User: What surface does this 82-residue minibinder cover on its target, a TLDc domain-containing protein from Gigaspora rosea?

Target: MTKHKKYVVTLISPRNIIQDLHFGSFSRNWWLSCADDSSTCLSLYPIRVGMKTLTTINNKDFIITVVRNNEFKPGYICQSDGIYSEICENSTIAITSVYQCIFSVATKHAGPLIMGFDQHIISDQLLSDITFRPFSFKFDKLNLLIFGIGKSNNSEWNYGGKGYKSSFI

Starting binder: RDEFEDPDDGGGRRRIRVVDDEPENPGNNPDVDPRRVARVIARAVARRLGIRNRDADYLIRLIRPSDPEFANTIVAFVQVRV

The two are predicted to dock like this:
Amino acid sequence: MTKHKKYVVTLISPRNIIQDLHFGSFSRNWWLSCADDSSTCLSLYPIRVGMKTLTTINNKDFIITVVRNNEFKPGYICQSDGIYSEICENSTIAITSVYQCIFSVATKHAGPLIMGFDQHIISDQLLSDITFRPFSFKFDKLNLLIFGIGKSNNSEWNYGGKGYKSSFI
Amino acid sequence: RDEFEDPDDGGGRRRIRVVDDEPENPGNNPDVDPRRVARVIARAVARRLGIRNRDADYLIRLIRPSDPEFANTIVAFVQVRV
């Protein structure tokens, strides 16, 4: 039984974590929850500003680029054959609009799979500069999102906010 | 305030310091005991990192999103000192 396609994806430009986006009040918008092929455990993968993926579909190369949206959310631009999407709220809209334009069809594509977020070769690169992989779980009716573990060699147990600073490894 | 010890540690003590950021819109947040949530988070982090429950200190910052769409979501940043 086939669950979904595995695309040939290259992470052209992984870019960096941006602390105010990935570890601030809007951080939930900048991490994608995904299980790997052999696990029921949910892991979080960063959606990085400026990251680019290259995916070949139907003999055409599609590049998806992440940009900042003016609402502190990721935006997505897809390009192929000199055709560019608008800035889209999700990668599915971006890839689908360009694909349908090129091939004159109604086919839709799952953007996160096109970008390879379900593939270890992509997700490992996106986590390569992170010493602690973020994760989530439910407790009672709460959804708990656990980001970042830092060590501090100085005397501050950094609380963040109001005059305190946090350190991350 | 909000520093406490987790009594389930068999041979040492897990010290937990929690900072619970107040929501900008209190009508949109769950009624949450920050000590209870912080204890659950510390245990999950210890298990995930393979840290035995002895002599580890946890500083946990809880962020409650102000967006009503995330009213049941708590974001946690954790620092661990072994």

Expert: It covers a largely hydrophobic patch, pairing a strand with target residues Asn143 to Gly150 and laying a helix over the target's Phe135, Phe137 and Phe139. All structures and binding outcomes here are computed predictions, not measurements. Substituted residues are always the binder's, and the partners they touch are the target's.

User: What does Val37Glu/Ala44Val/Tyr58Glu do?

Expert: In the helix, Val37 touches Leu144 and Ala44 meets Phe135 and Phe137; strand residue Tyr58 grazes Trp157. The variant ranks lower than the start, our baseline. No reliable pose emerges, but burying glutamate beside leucine may be costly.

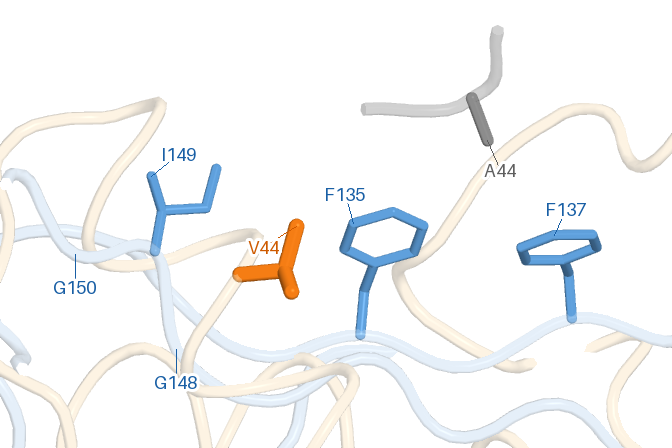
Ala44Val overlaid on the baseline near target Phe135 and Phe137, with the old side chain gray, the new orange and target residues blue. These views use one predicted model apiece and draw its polar contacts as dashes; the discussion ignores those that don't recur across predictions.

User: And Arg48Tyr/Ala76Arg/Phe77Leu?

Expert: Helix residue Arg48 rests on Phe135. In the pairing strand, Ala76 hydrogen-bonds with Leu145 and Phe147, and Phe77 contacts Phe23, Phe147 and Phe168. Binding is predicted to be greatly impaired. Placement is uncertain; arginine may crowd the paired strands.

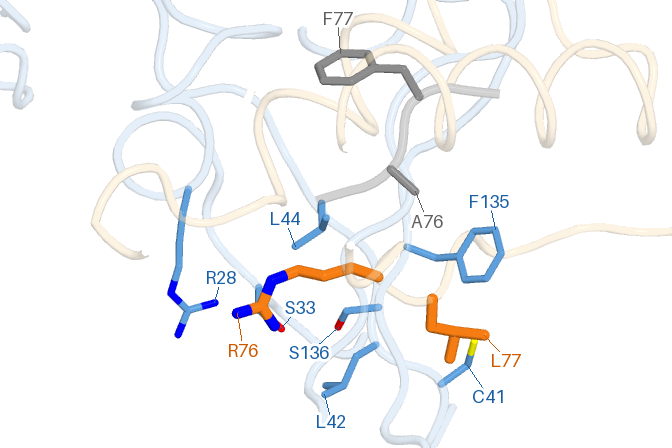
Phe77Leu and Ala76Arg overlaid on the baseline, with target Arg28 and Phe135.

User: What about Ala44Leu/Asn72Val/Val80Tyr?

Expert: Ala44 faces Phe135 and Phe137, while Asn72 and Val80 make backbone bonds to Asn143 and Gly150. The calculation strongly disfavors this variant. It finds no convincing arrangement, perhaps because leucine and tyrosine need more room.

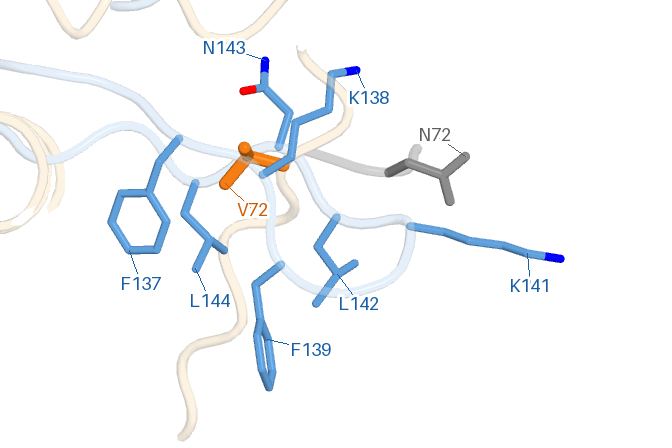
Asn72Val overlaid on the baseline near target Leu142 and Asn143.

User: Val40Tyr/Arg48Phe/Phe77Trp?

Expert: Helical Val40 touches Phe137 and Phe139, and Arg48 and Phe77 also meet phenylalanines. This ranks far lower. The pose is unresolved, but larger rings may overfill the interface.

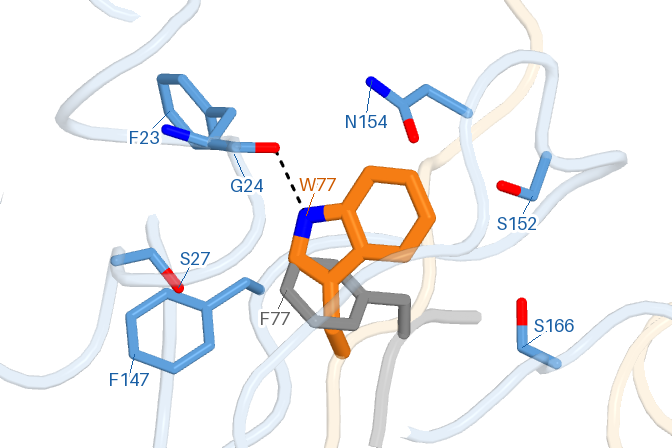
Phe77Trp with target Phe23 and Phe147.

User: How does Asp57Glu/Thr73Arg/Val78Thr fare?

Expert: Among these strand residues, Asp57 touches Trp157, Thr73 touches Leu145, and Val78 skims Ile146 through Gly150. Affinity is expected to be sharply reduced. Without a dependable pose, I can only suspect that added polarity suits this greasy strand poorly.

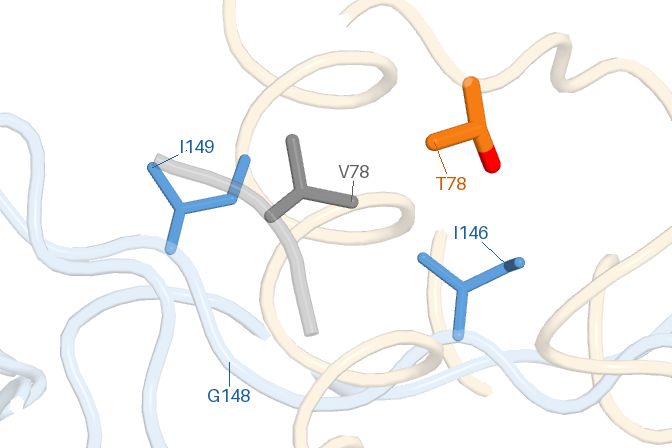
Val78Thr overlaid on the baseline near target Ile146 and Ile149.

User: And Arg17Lys/Leu59Gln/Thr73His?

Expert: From the binder's strands, Arg17 contacts Tyr159, Leu59 contacts Trp157 and Tyr159, and Thr73 contacts Leu145. The variant ranks far higher and becomes the baseline. Lys17 has no consistent partner, Gln59 keeps Trp157, and His73 reaches Arg28, Asn143 and Leu145. Binder Val45 gains Phe132, and binder Arg48 bonds to Arg133's backbone. Better helix seating may contribute, though no single substitution can be credited.

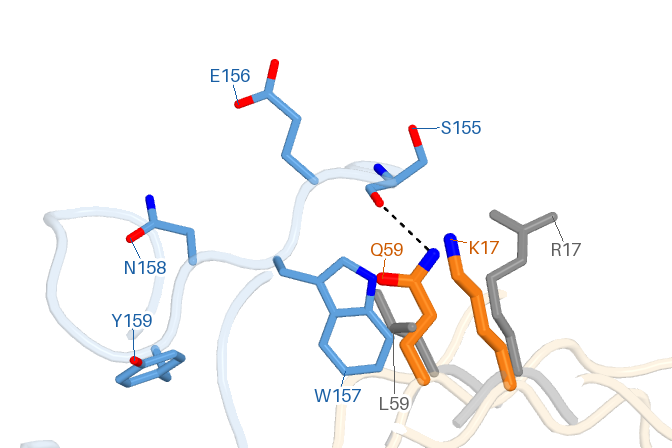
Leu59Gln and Arg17Lys with target Trp157 and Tyr159.

User: Val32Gly/Arg48Thr/Arg81Leu?

Expert: Loop residue Val32 touches Leu142, Arg48 engages Arg133 and Phe135, and Arg81 meets Asn153. The change is predicted to destabilize the complex greatly. Thr48 touches Phe132 and Phe135 but loses the hydrogen bond, while Leu81 adds Ser152 and Trp157. Gly32 hardly reaches Leu142 and binder Pro30 leaves it, suggesting a loosened loop.

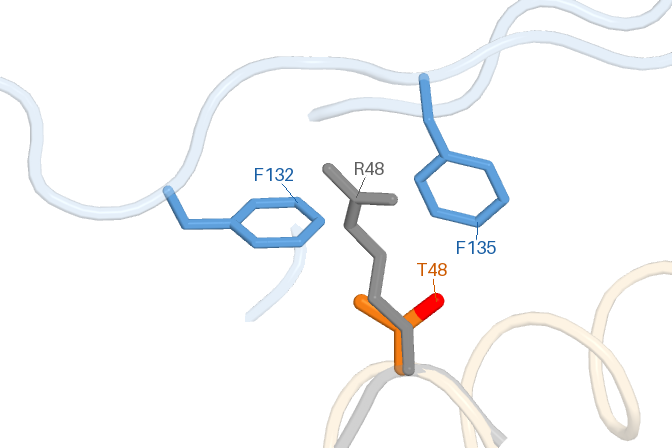
Arg48Thr near target Phe132 and Phe135, with the old binder overlaid on the new pose.

User: What about Gln59Phe/Asp67Glu/His73Thr?

Expert: Gln59 touches Trp157, loop residue Asp67 forms a salt bridge with target Lys73, and His73 contacts Arg28, Asn143 and Leu145. The calculation favors this variant, making it the baseline. Phe59 spans Trp157 and Tyr159, Glu67 pairs with Arg28, and Thr73 keeps only Leu145. Aromatic packing or glutamate's longer reach may help.

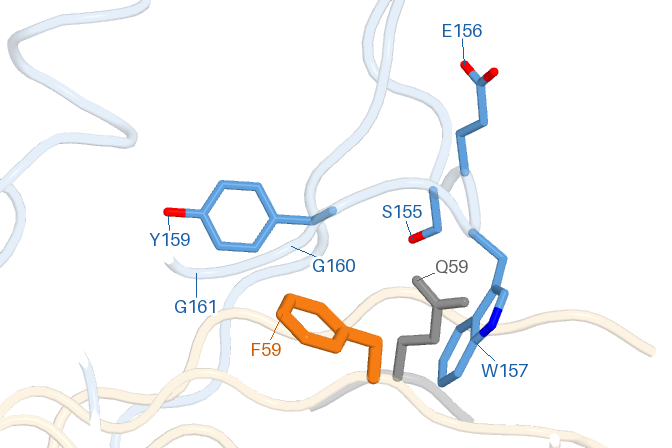
Gln59Phe with target Trp157 and Tyr159.

User: Phe4Val/Glu5Asp/Phe77Pro?

Expert: In the first strand, Phe4 touches Phe168 and Glu5 has no regular partner; Phe77 now contacts Phe23, Ser27, Phe147 and Ile149. This ranks much lower. Val4 and Asp5 make no lasting contact, and Pro77 retains only Phe23 and Ile149. Proline may also distort the strand.

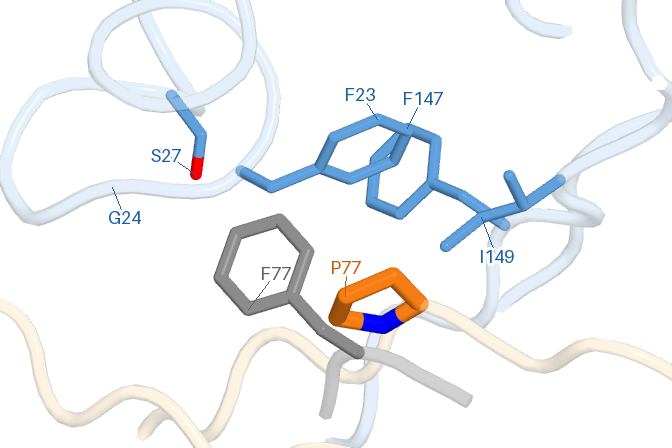
Phe77Pro with target Phe23, Phe147 and Ile149.

User: And Ile16Leu/Val19Thr/Asn72Met?

Expert: Ile16 and Asn72 make backbone bonds to Ile169 and Asn143, and strand residue Val19 touches Tyr164. Predicted binding is severely impaired. The binder docks differently, with Leu16 near Cys34 and Phe117, Met72 on Ile149 and Thr19 disengaged, suggesting disrupted strand pairing.

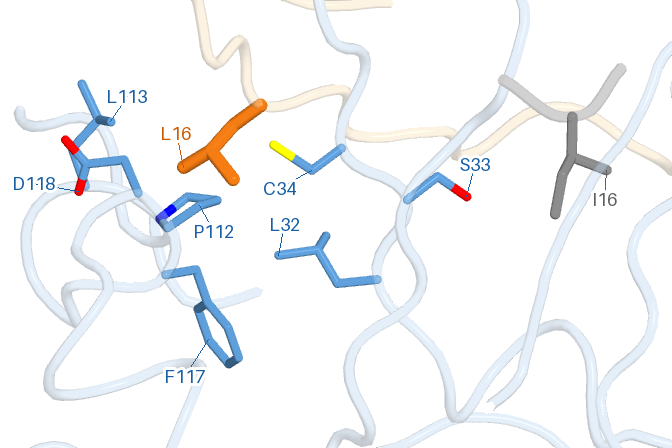
Ile16Leu near target Cys34 and Phe117, with the old binder overlaid on the new pose.

User: Arg36Trp/Asp57Glu/Pro65Arg?

Expert: Helical Arg36 lies on Phe139 and pairs with Asp140, Asp57 now lacks a steady partner, and loop residue Pro65 touches Arg28. The calculation heavily disfavors this. No trustworthy pose results; a lost salt bridge and repulsion from target Arg28 are plausible causes.

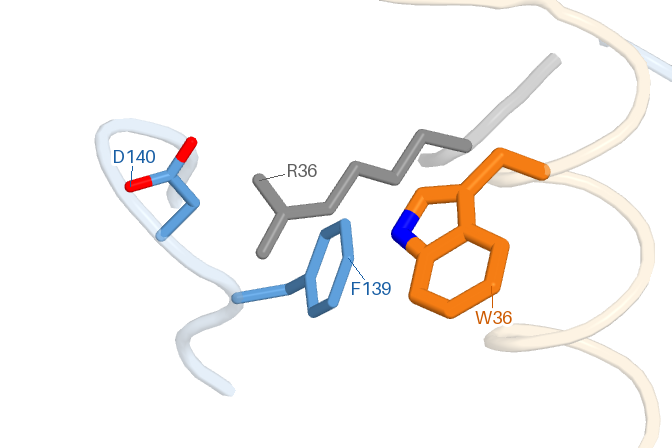
Arg36Trp with target Phe139 and Asp140.

User: How about Val18Ile/Phe59Leu/Phe77Leu?

Expert: Strand residue Val18 bonds to Ser167's backbone, Phe59 covers Trp157 and Tyr159, and Phe77 meets Phe23, Ser27, Phe147 and Ile149. The variant is expected to enhance affinity and becomes the baseline. The pose shifts: Ile18 disengages, Leu59 adds Asn158, and Leu77 trades Ser27 for Gly24 and Tyr159. Binder Glu24 pairs with Arg28 and binder Arg61 hydrogen-bonds to Ser25, although the bond to target Arg133 disappears. The smaller leucines may permit this reseating.

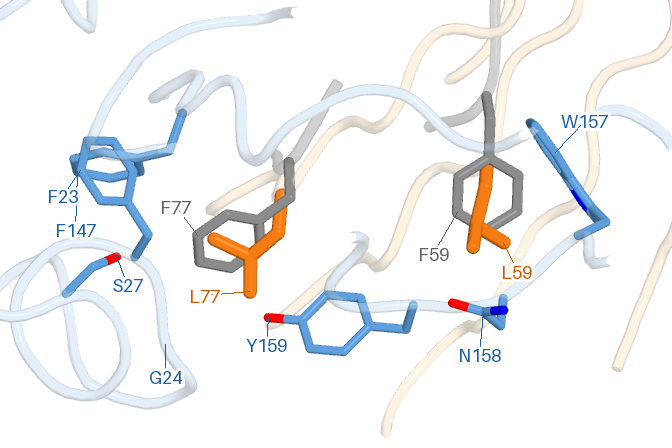
Phe77Leu and Phe59Leu with target Phe23, Phe147, Trp157 and Tyr159.

User: Arg48Met/Glu67Leu/Leu77Gln?

Expert: Arg48 rests on Phe132 and Phe135, Glu67 pairs with Arg28, and Leu77 sits among Phe23, Phe147 and Ile149. A large destabilization is predicted. Placement is unreliable, but removing a charge partner and burying an amide could both hurt.

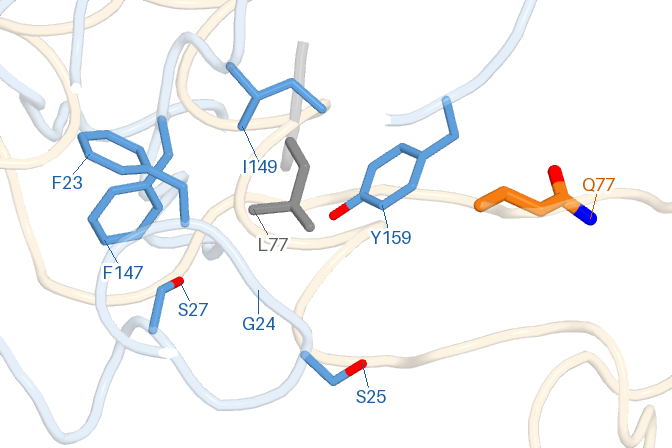
Leu77Gln overlaid on the baseline near target Phe23 and Phe147.

User: And Arg48Val/Tyr58Val/Glu67Thr?

Expert: Arg48 and Glu67 have those same partners, and Tyr58 brushes Trp157. This ranks far lower. In a shifted pose, both valines keep their predecessors' contacts, but binder Thr67 and Glu24 make no salt bridge to target Arg28, a likely cost.

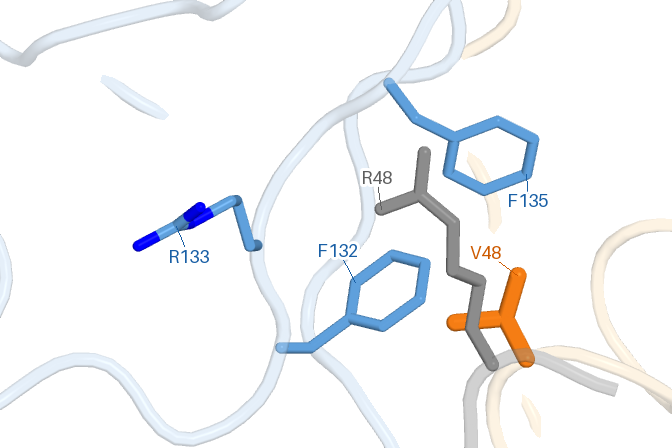
Arg48Val with target Phe132 and Phe135.

User: Pro65Tyr/Glu67Asp/Arg81Tyr?

Expert: Pro65 and Glu67 engage Arg28, while Arg81 touches Ser152, Asn153 and Trp157. Expected affinity is greatly reduced. With no settled pose, contacts cannot explain why.

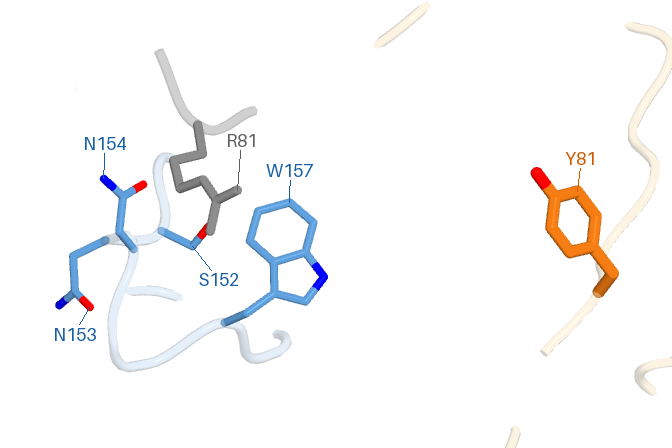
Arg81Tyr overlaid on the baseline near target Asn153 and Trp157.

User: What about Tyr58Trp/Glu67Arg/Asn72Gln?

Expert: Tyr58 grazes Trp157, Glu67 pairs with Arg28, and Asn72 bonds to Asn143's backbone. This is strongly disfavored by the calculation. The geometry is uncertain, though the reversed charge could repel target Arg28.

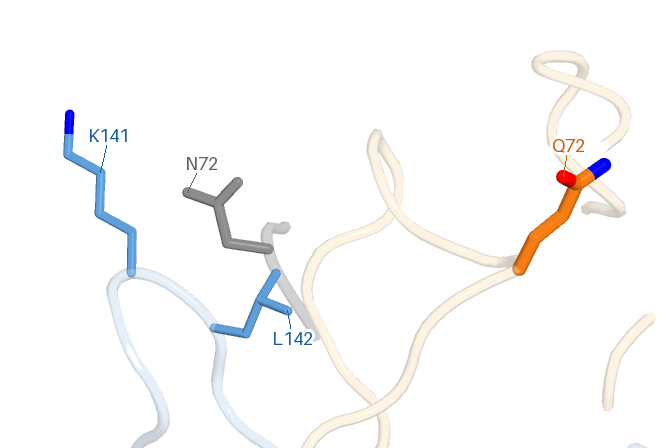
Asn72Gln overlaid on the baseline near target Lys141 and Leu142.

User: Which design ranks highest overall?

Expert: The current baseline, which ranks far above the start. Binder positions 59 and 73 are back to their original residues, leaving Arg17Lys/Val18Ile/Asp67Glu/Phe77Leu, with a confidently predicted interface.

Final binder: RDEFEDPDDGGGRRRIKIVDDEPENPGNNPDVDPRRVARVIARAVARRLGIRNRDADYLIRLIRPSEPEFANTIVALVQVRV

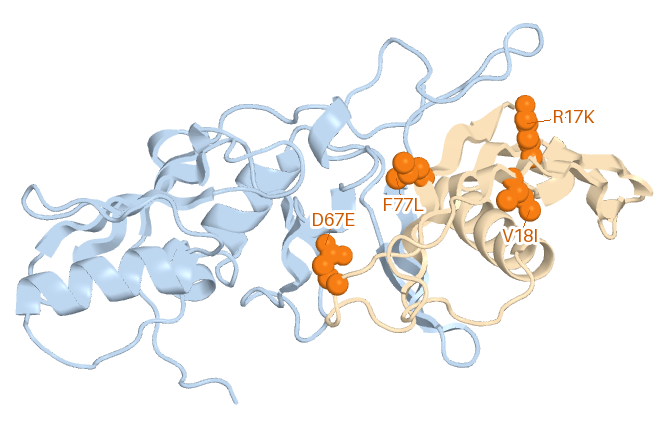
The final complex, with the target pale blue, the binder pale orange and side chains differing from the start as orange spheres.

User: So what does this target want from a binder?

Expert: The predictions favor backbone pairing from binder positions 72 to 80, beside a helix presenting compact hydrophobic residues at 37, 40 and 44. Binder Leu77 suits the patch around target Phe23 and Phe147, and Leu59 covers target Trp157 and Tyr159, though position 59 also accepts glutamine or phenylalanine. Around this core, they favor binder glutamates at 24 and 67 facing target Arg28, binder Arg36 facing target Asp140, and binder Arg48 lying on target Phe132 and Phe135.

They argue against enlarging the small helix residues, replacing binder Arg48, removing the negative charge at 67, or putting proline, glutamine or tryptophan at 77. Because every variant combines substitutions, each of these preferences remains an inference.